# Changing a nanobody against a single-stranded DNA-binding protein

The target was a single-stranded DNA-binding protein from Pedobacter, or possibly one domain of it.

Target sequence: MERVKNSVRLTGYAGADPVIVHFASEKKLARLSLGVHEFYKNSLGEAVDQTQWFQLIFWNQKVELVEGVVKKGSALRVEGKLSVQSFTDKNGEQRYLTEIVVNELEMVDKYQL

Starting nanobody (VHH) sequence: QVKLQESGGGLVQPGESLTLSCAVSVRNFDIYAMGWYRQAPGKQREMVASIFKDGDASYLDSVKGRFTVSRDNTKNTVKLQMNSLKPEDTAIYYCNALQFILLSFERYWGQGTQVTVSS

Backbone model:
């Protein structure tokens, strides 16, 4: 039984062109960094612009959402899920990396950011 | 540094089999997707097979059913079993390691081993 317990929606800018890897057959992936702006005014009334960076991953047919379409600076809205990957680092220690496995992506107008 | 050493190439007749082996010099082998590529004279290098740490494997359509890739995560080795070899399989075969768990992709190549299937 599947229930929606892990969902995230973000709107932001692509930080670079997507990196795309094609494996044998139809297996492929893409990675893309997404910058999400936060705007607020500090106690002096000055605008503060902070960017949080998220790592997006696209598997198989989802790579088609970005290949030849998305480039550095593209304004995007994405829906996906958080995924924590564990791995062994070069020193033999267990490490963790959080990324977003993208389900949906749409191009948006830049003024929606 | 990631170092890869291929072995097992040679001259065979059509229909025969070969096993290629790749020894990988790295402490954290599990972060690498491993693969075999080949390059025939005058042609571009093409991916033949890939295998992830969990054993999930993918194959070039023209070798599917004839070639089997496997890995031993305790010995840091990758093997390519090549059955029913054809003259069109003649090429230099390269072992490849790809790390894509981190933000940057890192790709390493061996020096290659020649496989020749007589026509």
């Amino acid at each position: 039984m599947e229930r929606v317990k892990n969902s995230v929606r973000l709107t932001g800018y692509a930080g670079a062109d997507p990196v795309i890897v094609h494996f044998a057959s139809e297996k492929k992936l893409a990675r893309l960094s997404l910058g999400v702006h936060e705007f607020y005014k500090n106690s002096l009334g000055e605008a503060v612009d902070q960017t949080q960076w998220f790592q997006l991953i696209f598997w198989n047919q989802k790579v088609e959402l970005v290949e030849g379409v998305v480039k550095k600076g593209s304004a995007l809205r994405v829906e996906g899920k958080l995924s924590v990957q564990s791995f062994t680092d070069k020193n033999g220690e267990q490490r963790y990396l959080t990324e977003i496995v993208v389900n949906e992506l749409e191009m948006v107008d830049k003024y929606q950011l | 540094q990631v170092k890869l050493q291929e072995s097992g190439g040679g001259l065979v007749q059509p229909g025969e089999s070969l096993t290629l082996s790749c020894a990988v010099s790295v402490r954290n082998f599990d972060i690498y997707a491993m693969g075999w590529y080949r390059q025939a004279p005058g042609k571009q290098r093409e991916m033949v097979a890939s295998i992830f740490k969990d054993g999930d494997a993918s194959y070039l359509d023209s070798v599917k059913g004839r070639f089997t890739v496997s890995r031993d995560n305790t010995k840091n080795t990758v093997k390519l079993q090549m059955n029913s070899l054809k003259p069109e399989d003649t090429a230099i075969y390269y072992c490849n390691a790809l790390q894509f768990i981190l933000l940057s992709f890192e790709r390493y190549w061996g020096q290659g081993t020649q496989v020749t299937v007589s026509s």

Residues are numbered sequentially along each chain, not by an antibody scheme. All structures and outcomes here were predicted, and none was measured.

The site lay mostly on β-strands. One part presented the target's hydrophobic V19, V21, F23, L29 and W59 alongside the basic K27 and R31; another centred on its F87 and T88. Each variant was made from the parent sequence, meaning the best binder up to that point.

## D56→T and L98→F

Binder D56 in CDR2 formed a salt bridge with target K27, and L98 in CDR3 lay against target V21 and F23. Predicted binding deteriorated sharply after D56→T and L98→F. No reliable pose emerged. Lost charge pairing or crowding by the ring could have been responsible.

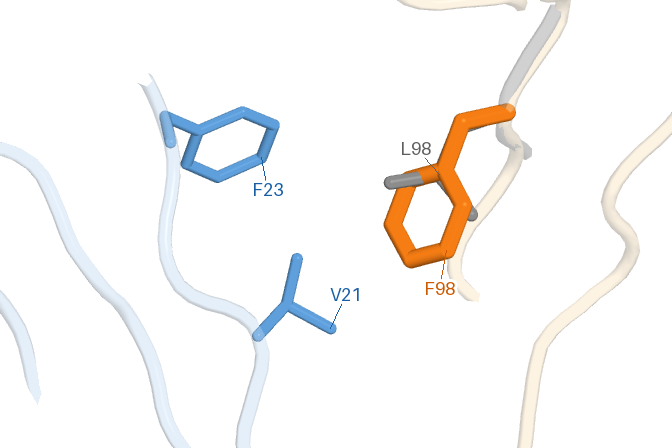
L98→F overlaid on the parent's pose, with the old side chain gray, the new one orange, and target V21 and F23 blue. These views use one predicted model apiece and draw its polar contacts as dashes; a bond that most other predictions lack is treated as absent in the text.

## L102→F

Binder L102 in CDR3 rested on target F87. With L102→F, the predicted direction of binding was steeply downward. The variant could not be placed with confidence; perhaps this parent's loop had no room for a ring.

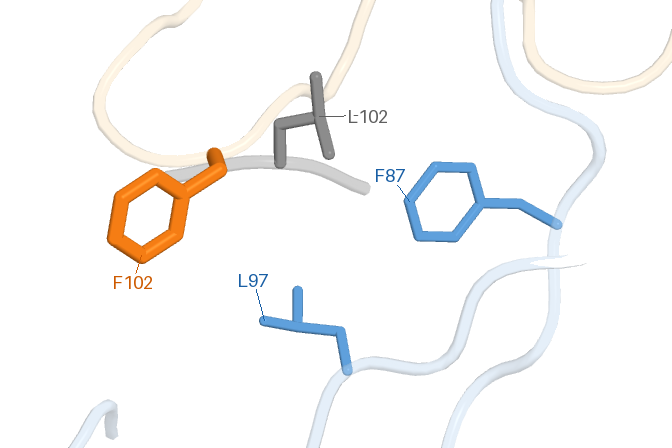
L102→F overlaid on the parent's pose, beside target F87 and L97.

## I101→L

The neighbouring binder residue, I101, also touched target F87. If I101→L was applied, binding was expected to fall greatly. The pose became uncertain. These side chains are isomers, so isoleucine's β-branched shape probably mattered.

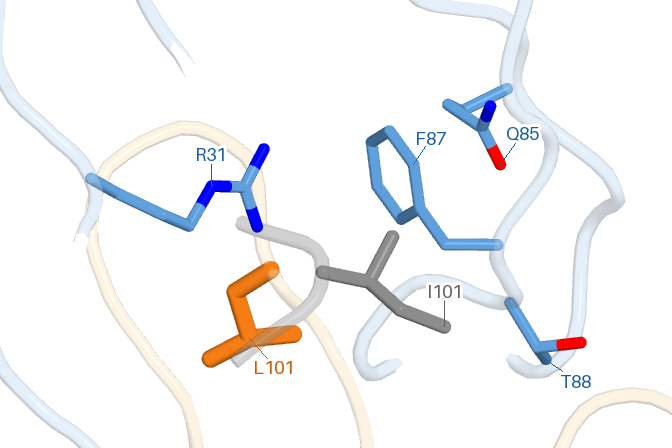
I101→L with target R31, Q85, F87 and T88.

## D30→E and I31→V

In CDR1, D30 hydrogen-bonded to target T88, and I31 contacted target F87. The variant with D30→E and I31→V was expected to bind far more weakly than its parent. It had no dependable pose. A longer acid may have misplaced the hydrogen bond, or valine may have fallen short of the ring.

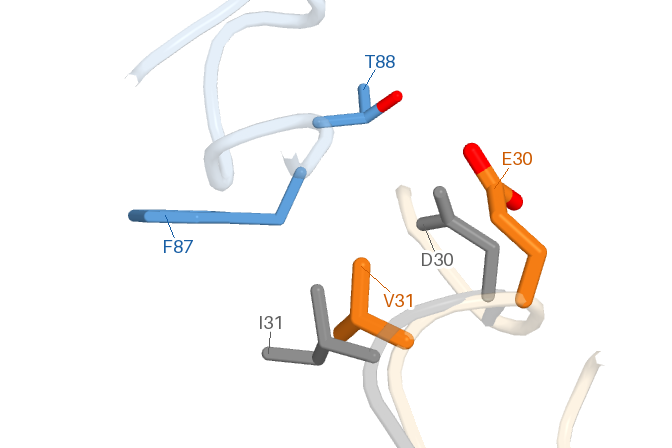
D30→E and I31→V overlaid on the parent's pose, near target F87 and T88.

## F100→L and L103→H

In CDR3, F100 touched target L29 and made a backbone hydrogen bond to target R31, while L103 met target Q55. With F100→L and L103→H, the modelled binder engaged the target about as strongly as before, and the parent was retained.

L100 kept the backbone bond, which needs no particular side chain, but lost target L29. H103 found no steady partner. Binder S58 gained target K27, and binder L102 left target F87. The lost packing was apparently dispensable or offset.

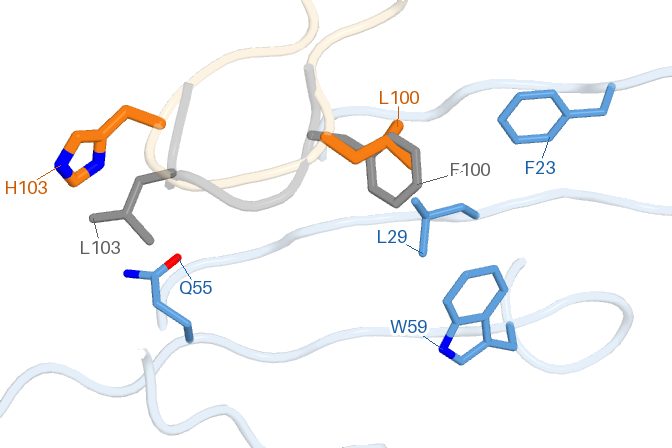
F100→L and L103→H with target F23, L29, Q55 and W59.

## I101→L and F105→V

Binder I101 lay against target F87, and F105, also in CDR3, against target V19, V21 and R31. Relative to the parent sequence, I101→L with F105→V was predicted to bind much worse. No convincing pose was found. Since I101→L alone had been very costly, valine's effect could not be judged.

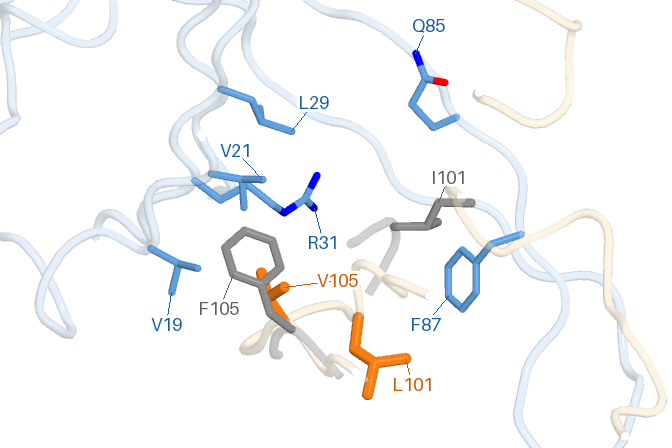
I101→L and F105→V with target V19, V21, R31 and F87.

## F105→L

This change replaced the binder ring that contacted target V19, V21 and R31. Predicted binding improved after F105→L, and the variant became the parent sequence. L105 kept both target valines but gave up R31, while binder R27 gained contact with target N91. A smaller aliphatic side chain may have fitted the valine patch more comfortably.

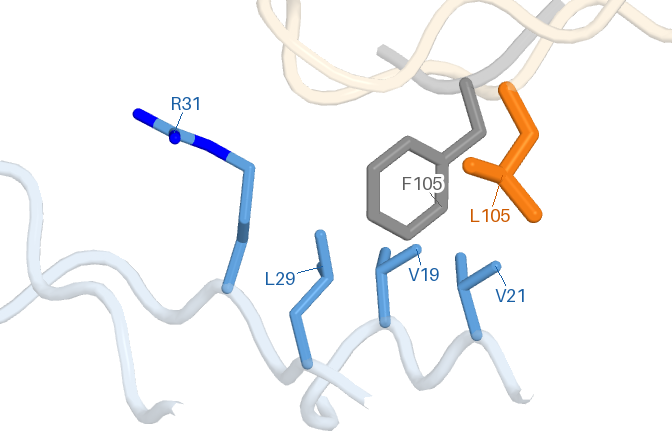
F105→L with target V19, V21, L29 and R31.

## F52→H

Binder F52 in CDR2 sat among target F23, K27 and W59. For F52→H, computed binding pointed strongly downward. The pose was unresolved. The smaller, more polar histidine was probably a poor match for two aromatic rings and a lysine's hydrocarbon stem.

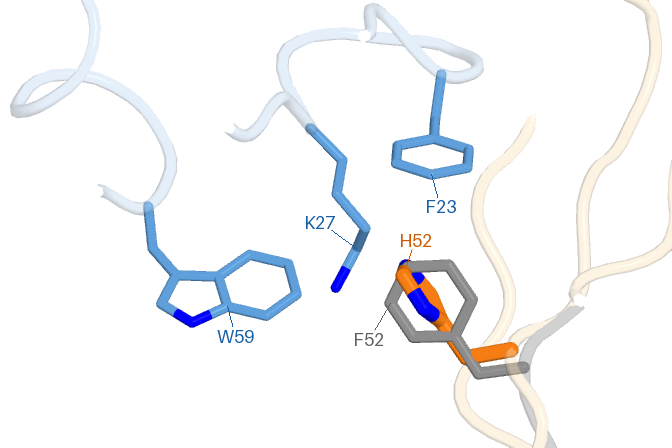
F52→H overlaid on the parent's pose, among target F23, K27 and W59.

## L103→N

In this parent, binder L103 only grazed target V19 and Q55. With L103→N applied, binding was predicted to stay roughly flat, and the change was not kept. Asparagine brushed the same residues and target S33. So loose a contact presumably made polarity easy to tolerate.

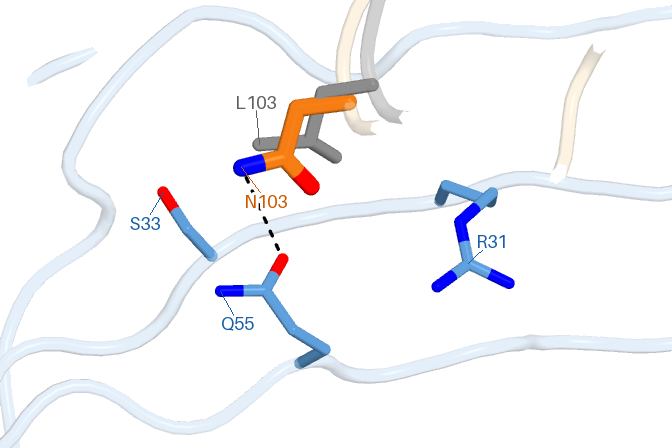
L103→N with target R31, S33 and Q55.

## R27→L

Binder R27 in CDR1 leaned on N91 in a target loop. The R27→L variant was expected to bind about as tightly as the parent, which stayed in place. Leucine skimmed target T88, K90, N91 and G92, and the result suggested that arginine's charge added little here.

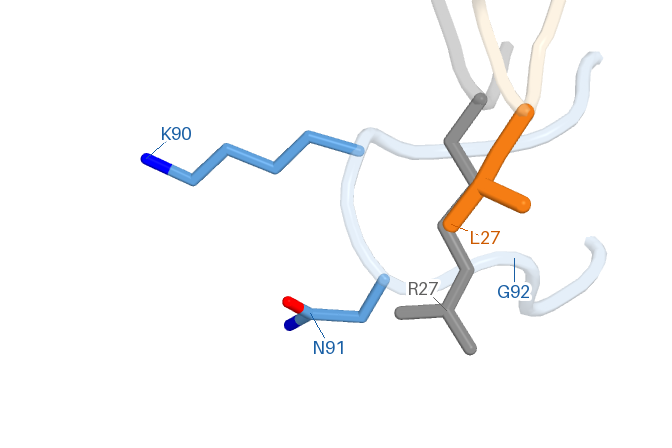
R27→L with target K90, N91 and G92.

## L105→Y

Binder L105 covered target V19 and V21. In the prediction, the L105→Y variant engaged the target far less strongly than its parent. It lacked a trustworthy pose. As with phenylalanine, a ring seemed less suitable than leucine, and a hydroxyl near the valines may have added a desolvation cost.

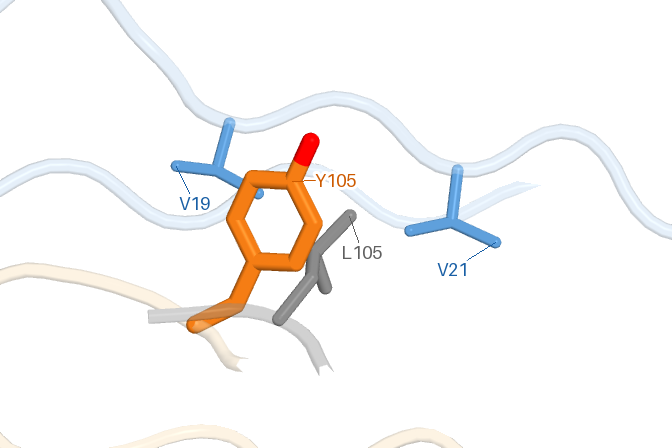
L105→Y with target V19 and V21.

## N28→L and F52→V

Binder N28 in CDR1 touched target T88 and D89, while binder F52 met target F23, K27 and W59. Against the parent sequence, N28→L with F52→V was computed to bind far worse. Its placement was uncertain. Losing phenylalanine was a plausible cause, given F52→H, but leucine beside polar residues could also have contributed.

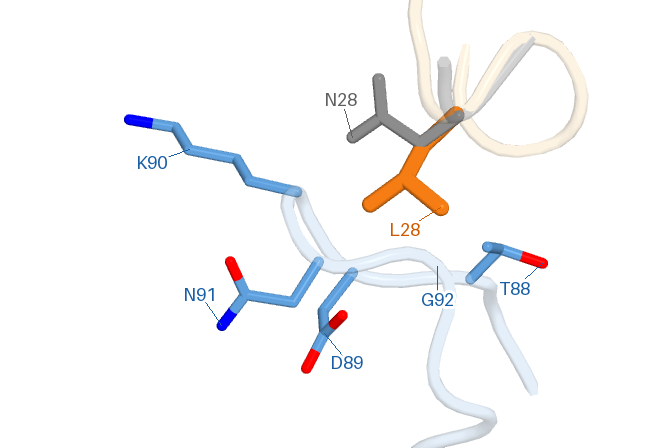
N28→L overlaid on the parent's pose, beside target T88 through G92.

## S50→H

Binder S50 in CDR2 adjoined target F23. Predicted binding remained comparable after S50→H, so the change was not carried forward. Histidine kept that contact, and binder L103 gained target R31. There appeared to be room for the ring, but no net benefit.

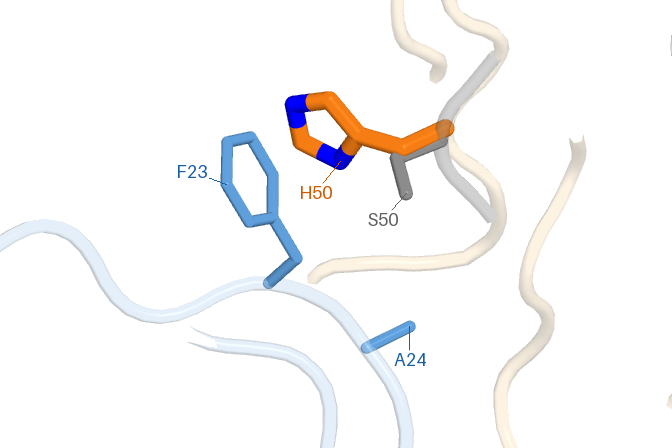
S50→H with target F23 and A24.

## S50→G and Y59→N

In CDR2, S50 contacted target F23, whereas Y59 scarcely reached target A24 and S25. Together, S50→G and Y59→N sent predicted binding far downward. No clear pose remained. Glycine may have loosened the backbone, or tyrosine may have supported the binder's own structure.

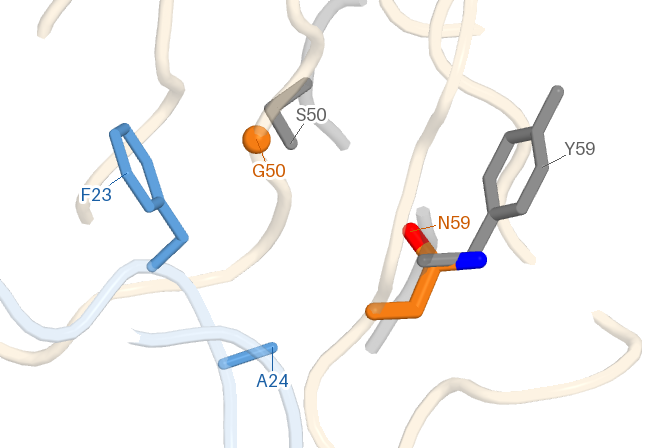
S50→G and Y59→N with target F23 and A24.

## A33→I and L103→V

A33 in CDR1 made only glancing contact with target F23, as binder L103 did with target V19 and Q55. If A33→I and L103→V were applied, binding was predicted to rise, and both entered the parent sequence.

I33 packed against target F23, and V103 against target R31 and L32. Binder F100 gained packing with target V19, V21 and R31, although S58 lost target A24 and L102 lost target F87. Filling space beside F23 or resettling CDR3 could have helped; neither change was tested alone.

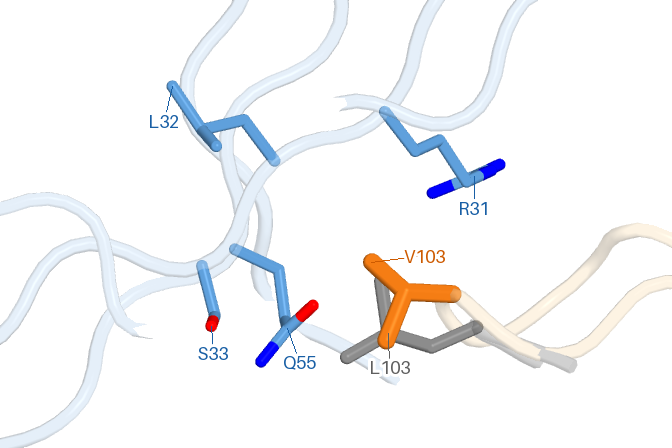
L103→V with target R31, L32, S33 and Q55.

## S50→V and K53→Y

In CDR2, S50 touched target F23, and K53 hydrogen-bonded to the backbone of target S86. The variant with S50→V and K53→Y was expected to bind much more weakly than its parent.

V50 kept target F23, while Y53 lay on target W59 instead. Binder N28 lost target D89 and K90, and D30 lost its bond to the backbone of target T88. These losses may have outweighed new contacts from binder S58, I101 and L102, though neither change could be blamed individually.

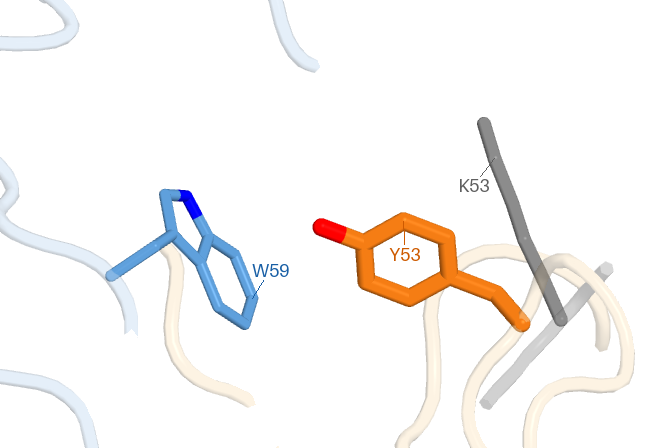
K53→Y beside target W59, with the parent overlaid on the variant's pose.

## L102→F

Binder L102 now only brushed target R31 and L97. The L102→F variant was predicted to engage the target more strongly than its parent, and was kept. F102 reached target F87, while binder N28 lost target K90. The same change had been very unfavourable in the starting sequence. The intervening changes had perhaps repositioned CDR3 so that the two rings could meet.

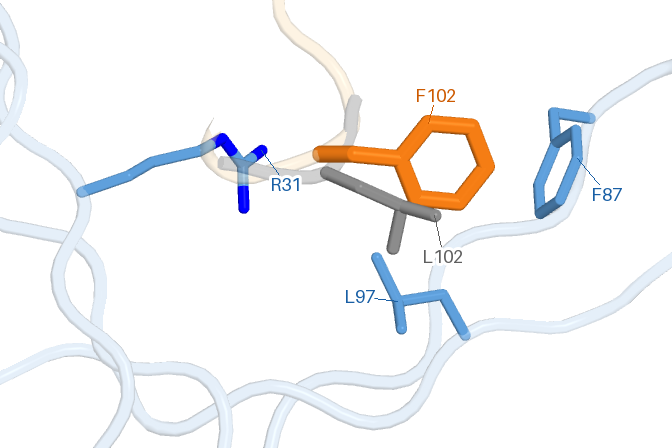
L102→F with target R31, F87 and L97.

## The resulting design

The best design carried A33→I, L102→F, L103→V and F105→L. It was predicted to bind far better than the start, with moderate confidence in the modelled interface.

Final sequence: QVKLQESGGGLVQPGESLTLSCAVSVRNFDIYIMGWYRQAPGKQREMVASIFKDGDASYLDSVKGRFTVSRDNTKNTVKLQMNSLKPEDTAIYYCNALQFIFVSLERYWGQGTQVTVSS

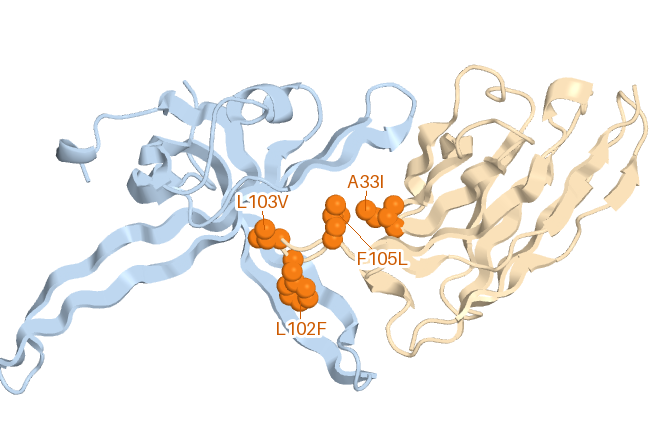
The final complex, with the target pale blue, the binder pale orange and the changed side chains as orange spheres.

## What this target wanted from a binder

The predictions favoured hydrophobic cover over three patches. Binder I33, M47, F52 and L98 surrounded target F23. Binder F100 and L105 covered target V19 and V21, with leucine preferred to the aromatics tried at 105. Binder I31, I101 and F102 met target F87, with isoleucine preferred at 101 and phenylalanine favoured at 102 only after the other changes.

The favoured design also held polar links: binder D56 to target K27, D30 to target T88, K53 to the backbone of target S86, and the CDR3 backbone to target R31. Binder positions 27, 50 and 103 each tolerated a quite different side chain.

The predictions argued against histidine at binder position 52, leucine at 101 and tyrosine at 105. Paired changes gave a less certain warning against disturbing binder D30, K53 or D56. On this surface, even a chemically conservative change had to suit both the local shape and its neighbours.